# Editing a nanobody against a CYTH domain-containing protein

The target is a CYTH domain-containing protein from Actinomycetes.

Target sequence: MVAVGTETWRRTPGQGKYAKPERERRFLVTGTPEPLEQSRLIEDRYLDGGTLRVRAVRGEGEPVFKLTQKVRPDVDDPSIVAITNLYLSEDEYRMLVALPGADLVKTRSLCAGFAVDVFHGPLAGLVLAEVEVEDLEADLVLPAWLGAEVTRDDRYSGGALAAGRAVI

Starting nanobody, numbered sequentially: QVQLAETGGGLVQPGGARTLSCAASESKVSDLVVGWYRQAPGKPRELVAEIYFSNLTSYGDSLKGRFTISRDNAANTVNLQMNNLAPEDTALYYCNALKFTGFGPENYWGQGTQVTVSS

Computed backbone of the complex, before any changes:
């Protein structure tokens, strides 16, 4: 029985059955990853005042639009997030992307099991690689083109990069 | 092959304004990520502005507010409006386009147009 005064309908961002854990390791890229596969442009707006990101993914063919919520269960650990995703119609994307926010644009490709992000605009010159893992402490086979690991460096989170806290 | 032609350069007095235009051929500007870059003598090439598919834009440091990038689909151009020009804005201005194909992104560059701000 739920205790008196406890509202079972209450949830906060990142709680409930729709949020999934995501664990990622993130690296600077200092060499030249080859071959790059499935390259596409990602246009992100991190909406002001919250945990929401509106995304358009464009390459050859039909674009994909998505709304994402990312919440850290531990605010001091950026390597683990509770993530909820919705796919959007183009009209829903246009409605949501009109809201105020900070923008981040990158070309994403696949290489050796990593997502390789080449940033555009004021972050030009920054290249990051990400891989989702089951265990943040497991040994990875690291391609020679990876540099320093920045998994727990909050300055390299998408939100921080979009806010103009560039590290290059 | 995408080809880019820049126009609008020339001599301008300090505090003046100028619009650069990048005309695309062999592709619609709506299918391209288009940017303006500049290079002053003895300096590296730097981003001035970029416009993306969803008309999101990026600007180089300290240029937002003075410079505005826009897309004109009817004219098939991407324009750079530059206001309150100073001698430090003297540079060769280049148009760049990215086109995404089944083989990945392909870069195309124009030949550049000179903007000279007199002292």
């Amino acid at each position: 029985m739920v205790a008196v005064g406890t509202e079972t309908w209450r949830r906060t961002p990142g709680q409930g059955k729709y949020a999934k854990p995501e664990r990622e390791r993130r690296f600077l890229v200092t060499g030249t990853p080859e071959p790059l596969e499935q390259s596409r442009l990602i246009e992100d707006r991190y909406l002001d005042g919250g945990t929401l990101r509106v995304r358009a993914v464009r390459g050859e063919g039909e674009p994909v639009f998505k709304l994402t919520q990312k919440v850290r269960p531990d605010v001091d650990d950026p390597s683990i997030v509770a993530i909820t995703n919705l796919y959007l119609s183009e009209d829903e994307y246009r409605m949501l992307v009109a809201l105020p926010g900070a923008d981040l644009v990158k070309t994403r490709s696949l290489c050796a099991g990593f997502a390789v992000d080449v940033f555009h605009g004021p972050l030009a010159g920054l290249v990051l690689a990400e891989v989702e893992v089951e265990d943040l402490e497991a040994d990875l086979v690291l391609p020679a083109w990876l540099g320093a690991e920045v998994t727990r460096d909050d300055r390299y989170s998408g939100g921080a990069l979009a806010a103009g806290r560039a590290v290059i | 092959q995408v080809q880019l032609a820049e126009t609008g350069g020339g001599l301008v007095q300090p505090g003046g304004a100028r619009t650069l235009s990048c005309a695309a051929s062999e592709s619609k500007v709506s299918d391209l990520v288009v940017g303006w870059y500049r290079q002053a003598p003895g300096k590296p090439r730097e981003l001035v502005a970029e416009i993306y598919f969803s008309n999101l834009t990026s600007y180089g440091d300290s240029l937002k507010g003075r410079f505005t990038i826009s897309r004109d689909n009817a004219a098939n151009t991407v324009n750079l409006q530059m206001n309150n020009l100073a001698p430090e804005d003297t540079a060769l201005y280049y148009c760049n386009a990215l086109k995404f194909t089944g083989f990945g992104p392909e870069n195309y560059w124009g030949q550049g147009t000179q903007v000279t701000v007199s002292s």

All structures and outcomes here are computed predictions, not binding measurements.

## E50V

In the binder's CDR2, E50 hydrogen-bonds to the backbone of target G121. What happens with valine in its place?

Result: The edit is predicted to diminish binding sharply, and the starting design remains the running best. No reliable binding pose emerges, possibly because valine's side chain cannot form hydrogen bonds.

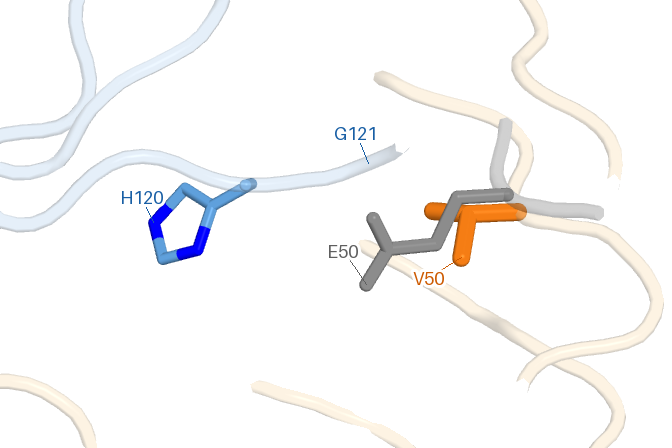
E50V near target H120 and G121, with the old side chain gray, the new one orange and target residues blue. Here and below, any dashes link polar atoms that lie close in one sampled model; the text follows the consensus of the predictions, so the two can differ.

## Y52N, F53R, L56S and G102A

In CDR2, Y52 rests against target L41, E43, V105 and H120; F53 contacts target L41 and R58 and bonds through its backbone to E43; and L56 meets target D103. CDR3's G102 grazes target E60. How does replacing all four fare?

Result: The candidate scores far below the running best and cannot be placed with confidence. Losing three hydrophobic side chains is a plausible cause, but no single edit can be blamed.

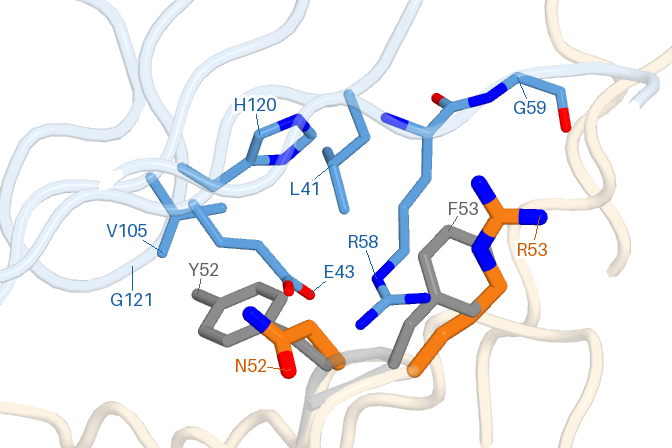
F53R and Y52N, overlaid on the earlier pose, with target L41, E43, R58, V105 and H120.

## E50N

Asparagine is polar but shorter than glutamate. Can it stand in for binder E50, which reaches the backbone of target G121?

Result: The predicted effect is strongly negative, leaving the pose uncertain. Polarity alone appears insufficient, so glutamate's length or charge may matter.

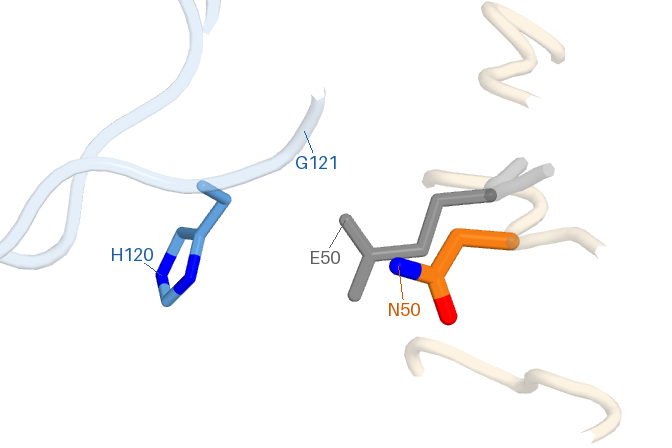
E50N beside target H120 and G121.

## G104P

G104 in CDR3 makes only faint contact with target S39. What does proline do here?

Result: It is expected to hurt, and no dependable complex is modelled. Proline restricts the backbone and may exclude a loop shape that glycine allows.

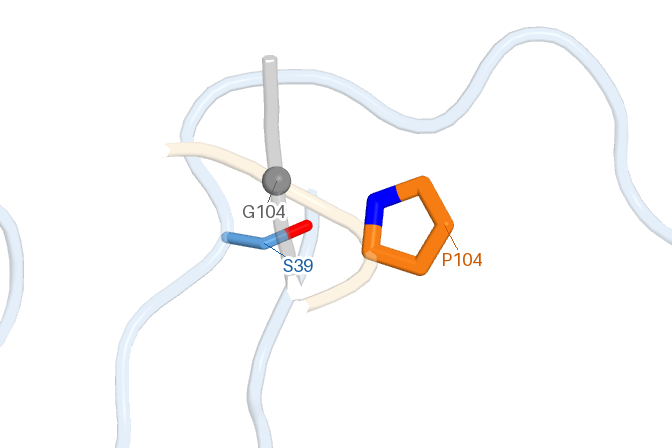
G104P, overlaid on the earlier pose, near target S39.

## Y59T

Y59 in CDR2 just brushes target P122. Does exchanging its ring for a small threonine matter?

Result: The edit is predicted to boost binding greatly, and this candidate becomes the running best. T59 has no persistent target contact. Elsewhere, binder V33 now meets target L41, and binder G102 and F103 form backbone-to-backbone hydrogen bonds with target Q38 and S39, respectively. Binder L47 leaves target G121, and binder S54 leaves target Y93. The benefit seems indirect, perhaps from a shift that lets CDR3 pair with the target's backbone.

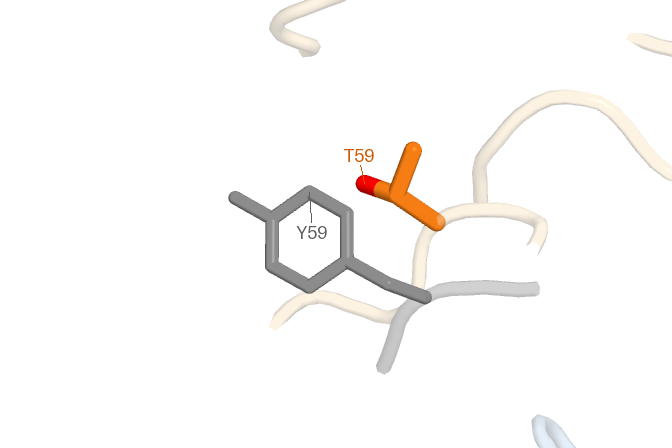
Y59T, with no target residue near enough to draw.

## F100Y

F100 in CDR3 nestles among target S39, R40, L41, G59 and T107. What follows from adding a hydroxyl to its ring?

Result: The predicted effect is positive, and Y100 joins the running best. It keeps those contacts and hydrogen-bonds to target T107, while binder P105 settles against target S39 and T107. The likely gain is a polar bond added without sacrificing ring packing.

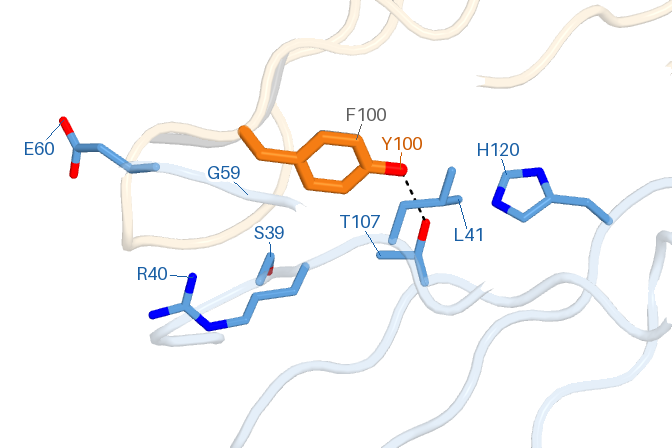
F100Y among target S39, R40, L41, G59 and T107.

## E50D, S54E, L56Q and S58R

Binder E50 now hydrogen-bonds to target H120, and binder S54 to target E43. Binder L56 contacts target D103, while binder S58 skims target G121 and P122. How do these four CDR2 edits perform together?

Result: They are expected to hurt badly, and the binder finds no convincing pose. Glutamate at 54 might repel target E43, though the edits' effects cannot be separated.

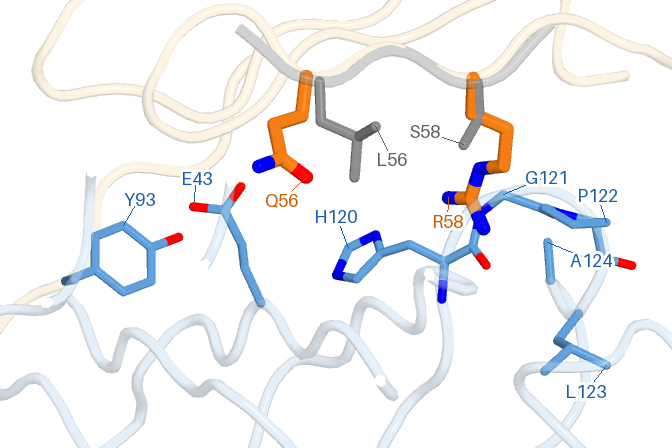
L56Q and S58R, overlaid on the earlier pose, with target E43, Y93, G121 and P122.

## S58G

Binder S58 lies at the fringe of target G121 and P122. What if its side chain is removed?

Result: This candidate falls far below the running best. G58 makes no lasting contact, and binder E50 loses its bond to target H120, although the backbone of binder F53 gains one to target E43. Glycine's flexibility may loosen this part of CDR2.

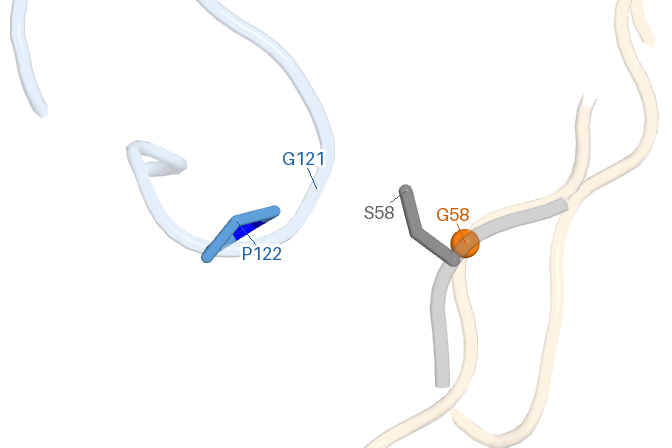
S58G beside target G121 and P122.

## L56M

Binder L56 leans on target D103. How does unbranched methionine compare?

Result: It is expected to help and is carried into the running best. M56 touches target E43 as well as D103. Target E43 also gains packing from binder Y52 and a bond from binder F53's backbone, while Y52 loses its bond to the backbone of target G121. A longer, flexible chain probably fits better across these strand residues.

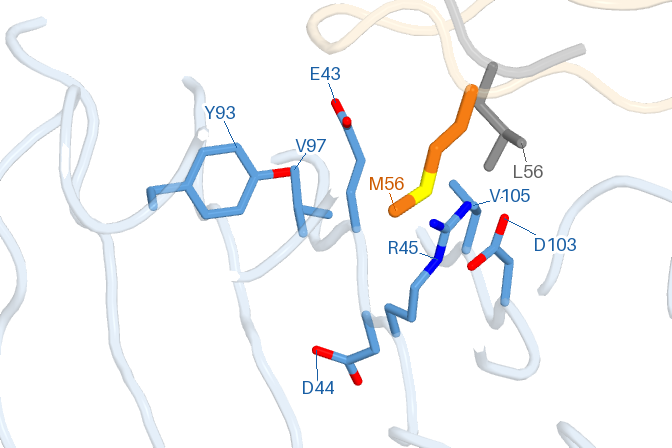
L56M with target E43, D44, R45 and D103.

## Y100V

Binder Y100 contacts target S39, R40, L41, G59 and T107, hydrogen-bonding to the last. Can valine fill this site?

Result: A large negative effect is predicted. V100 loses target G59 and the bond to T107 but keeps the other packing. Binder Y52 also parts from target L41 and H120, while binder L47 and E50 gain contacts with target G121. Valine may be too small to keep the binder seated as before.

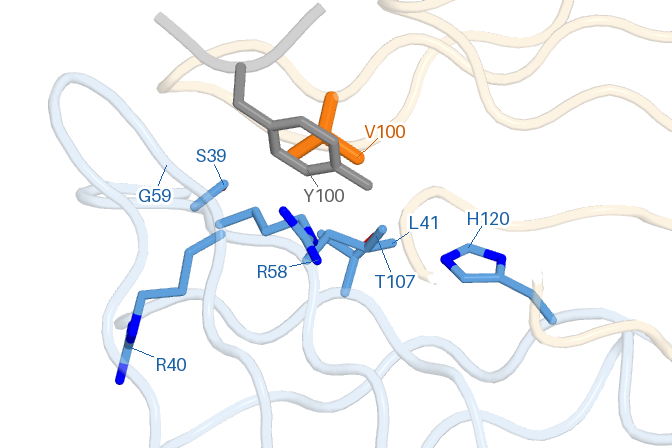
Y100V among target S39, R40, L41, G59 and T107.

## S58W

Binder S58 still only grazes target G121 and P122. What does bulky tryptophan change?

Result: Predicted binding is essentially unchanged, so the running best keeps serine. W58 lies against both target residues, and binder E50 gains a bond to the backbone of target G121. This loop apparently has room for bulk without rewarding it.

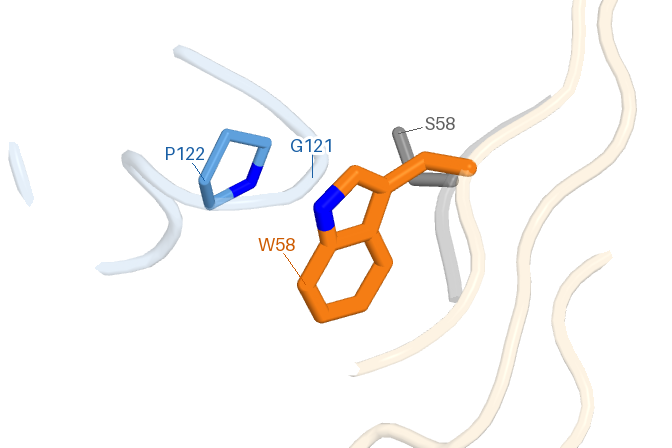
S58W beside target G121 and P122.

## N55G, Y100F, G102S and P105V

CDR2's N55 has no consistent target contact. In CDR3, Y100 packs in its site and bonds to target T107, G102 pairs with the backbone of target Q38, and P105 rests on target T107. What is the combined effect of editing them?

Result: The candidate scores above the running best and replaces it. F100 keeps the ring contacts without the hydrogen bond, and S102's backbone bonds to target E60. G55 lightly touches target E43, as V105 does target S39 and T107.

In CDR1, D31 forms a salt bridge with target R58, which also bonds to binder S30's backbone. Binder L47 regains target G121, while binder E50, F53 and F103 lose hydrogen bonds. Engaging CDR1 may outweigh those losses, but no edit can be credited alone.

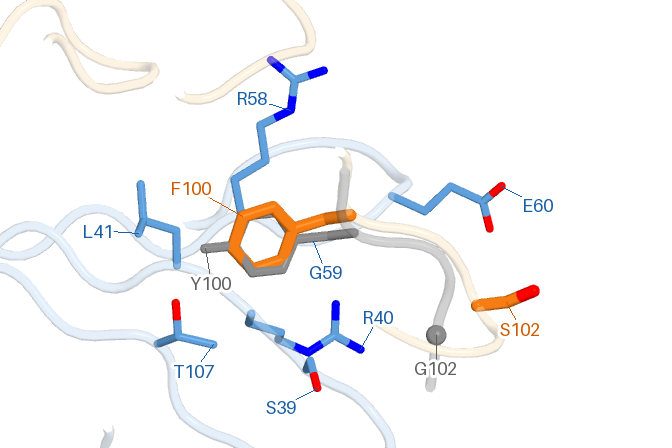
Y100F and G102S with target L41, R58, E60 and T107.

## Y52H

Binder Y52 spans target L41, E43, V105 and H120. Will histidine's ring serve?

Result: Histidine is predicted to diminish binding severely, with no trustworthy pose. Its smaller, more polar ring probably covers the nonpolar target L41 and V105 less well.

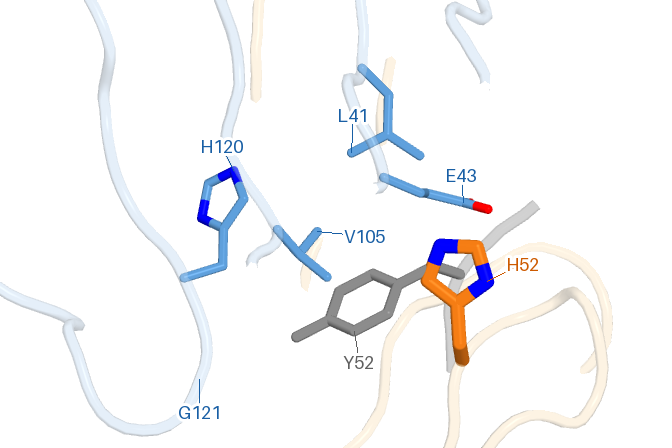
Y52H with target L41, E43, V105 and H120.

## F53N, S54H, G55N and T101Y

Binder F53 lies against target L41 and R58, and binder S54 hydrogen-bonds to target E43, Y93 and R94. Binder G55 and T101 brush target E43 and E60, respectively. Where does this candidate land?

Result: It scores far below the running best, and its placement is unresolved. Losing the F53 ring or crowding the S54 site could each contribute.

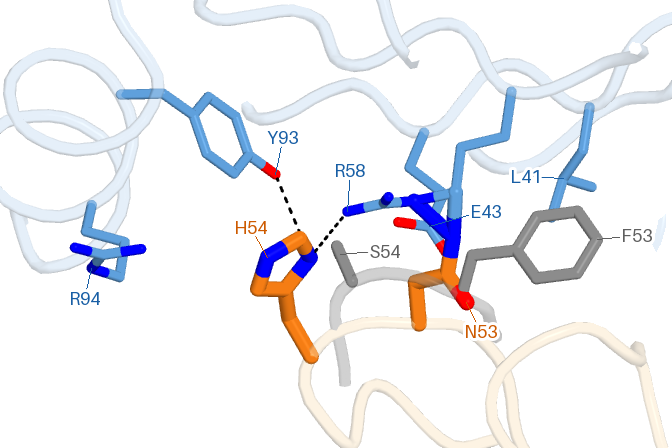
S54H and F53N with target L41, E43, R58, Y93 and R94.

## S54R, M56L, L98R and F100M

Binder S54 bonds to target E43, Y93 and R94, and binder M56 stretches over target E43, D44, R45 and D103. In CDR3, L98 scarcely reaches target H120, and F100 occupies the site around target L41 and T107. Do these edits help or hurt?

Result: They are expected to hurt greatly and are not kept. R54 retains a backbone bond to target E43, touches V97 and forms a salt bridge with D103, but lies near the target's positive R45. L56 contacts target D103 and V105, R98 remains marginal, and M100 keeps the ring's partners. CDR1 loses its bonds to target R58. That loss and charge repulsion may outweigh new hydrogen bonds elsewhere, though no cause is isolated.

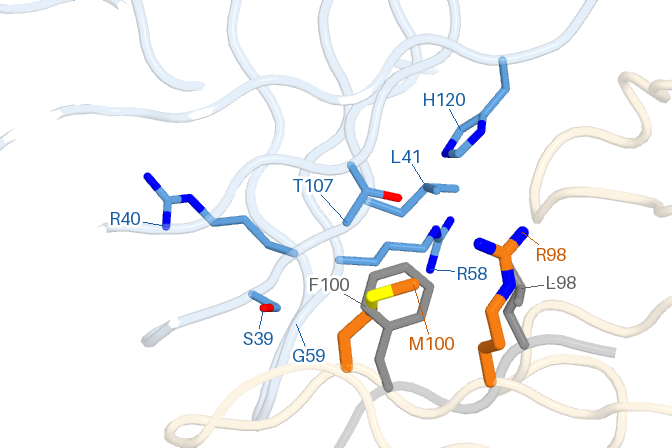
F100M and L98R with target R40, L41, T107 and H120.

## What this target wants

The best design overall carries N55G, L56M, Y59T, G102S and P105V, and is predicted to bind far better than the start.

Final sequence: QVQLAETGGGLVQPGGARTLSCAASESKVSDLVVGWYRQAPGKPRELVAEIYFSGMTSTGDSLKGRFTISRDNAANTVNLQMNNLAPEDTALYYCNALKFTSFGVENYWGQGTQVTVSS

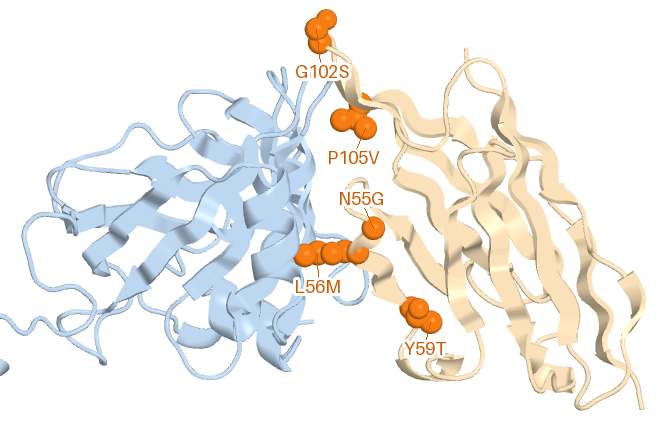
The final complex, with the target pale blue, the binder pale orange and side chains that differ from the start as orange spheres.

The predictions favor aromatic binder residues around the target's strand residue L41: tyrosine at 52, phenylalanine at 53, and phenylalanine or tyrosine at 100, where tyrosine does better as a lone edit. They also favor a small hydrogen-bonding serine at 54 facing target E43 and Y93, and flexible methionine at 56 across target E43 and D103. Support for binder F53 and S54 comes only from contacts and grouped edits. The binder's acidic D31 complements target R58 in the final model.

Binder positions with little direct contact matter too: the predictions prefer threonine to tyrosine at 59 and, in the starting design, glutamate to valine or asparagine at 50. They argue against histidine at 52, glycine at 58, valine at 100, proline at 104 and, less certainly, bulky or charged residues at 54.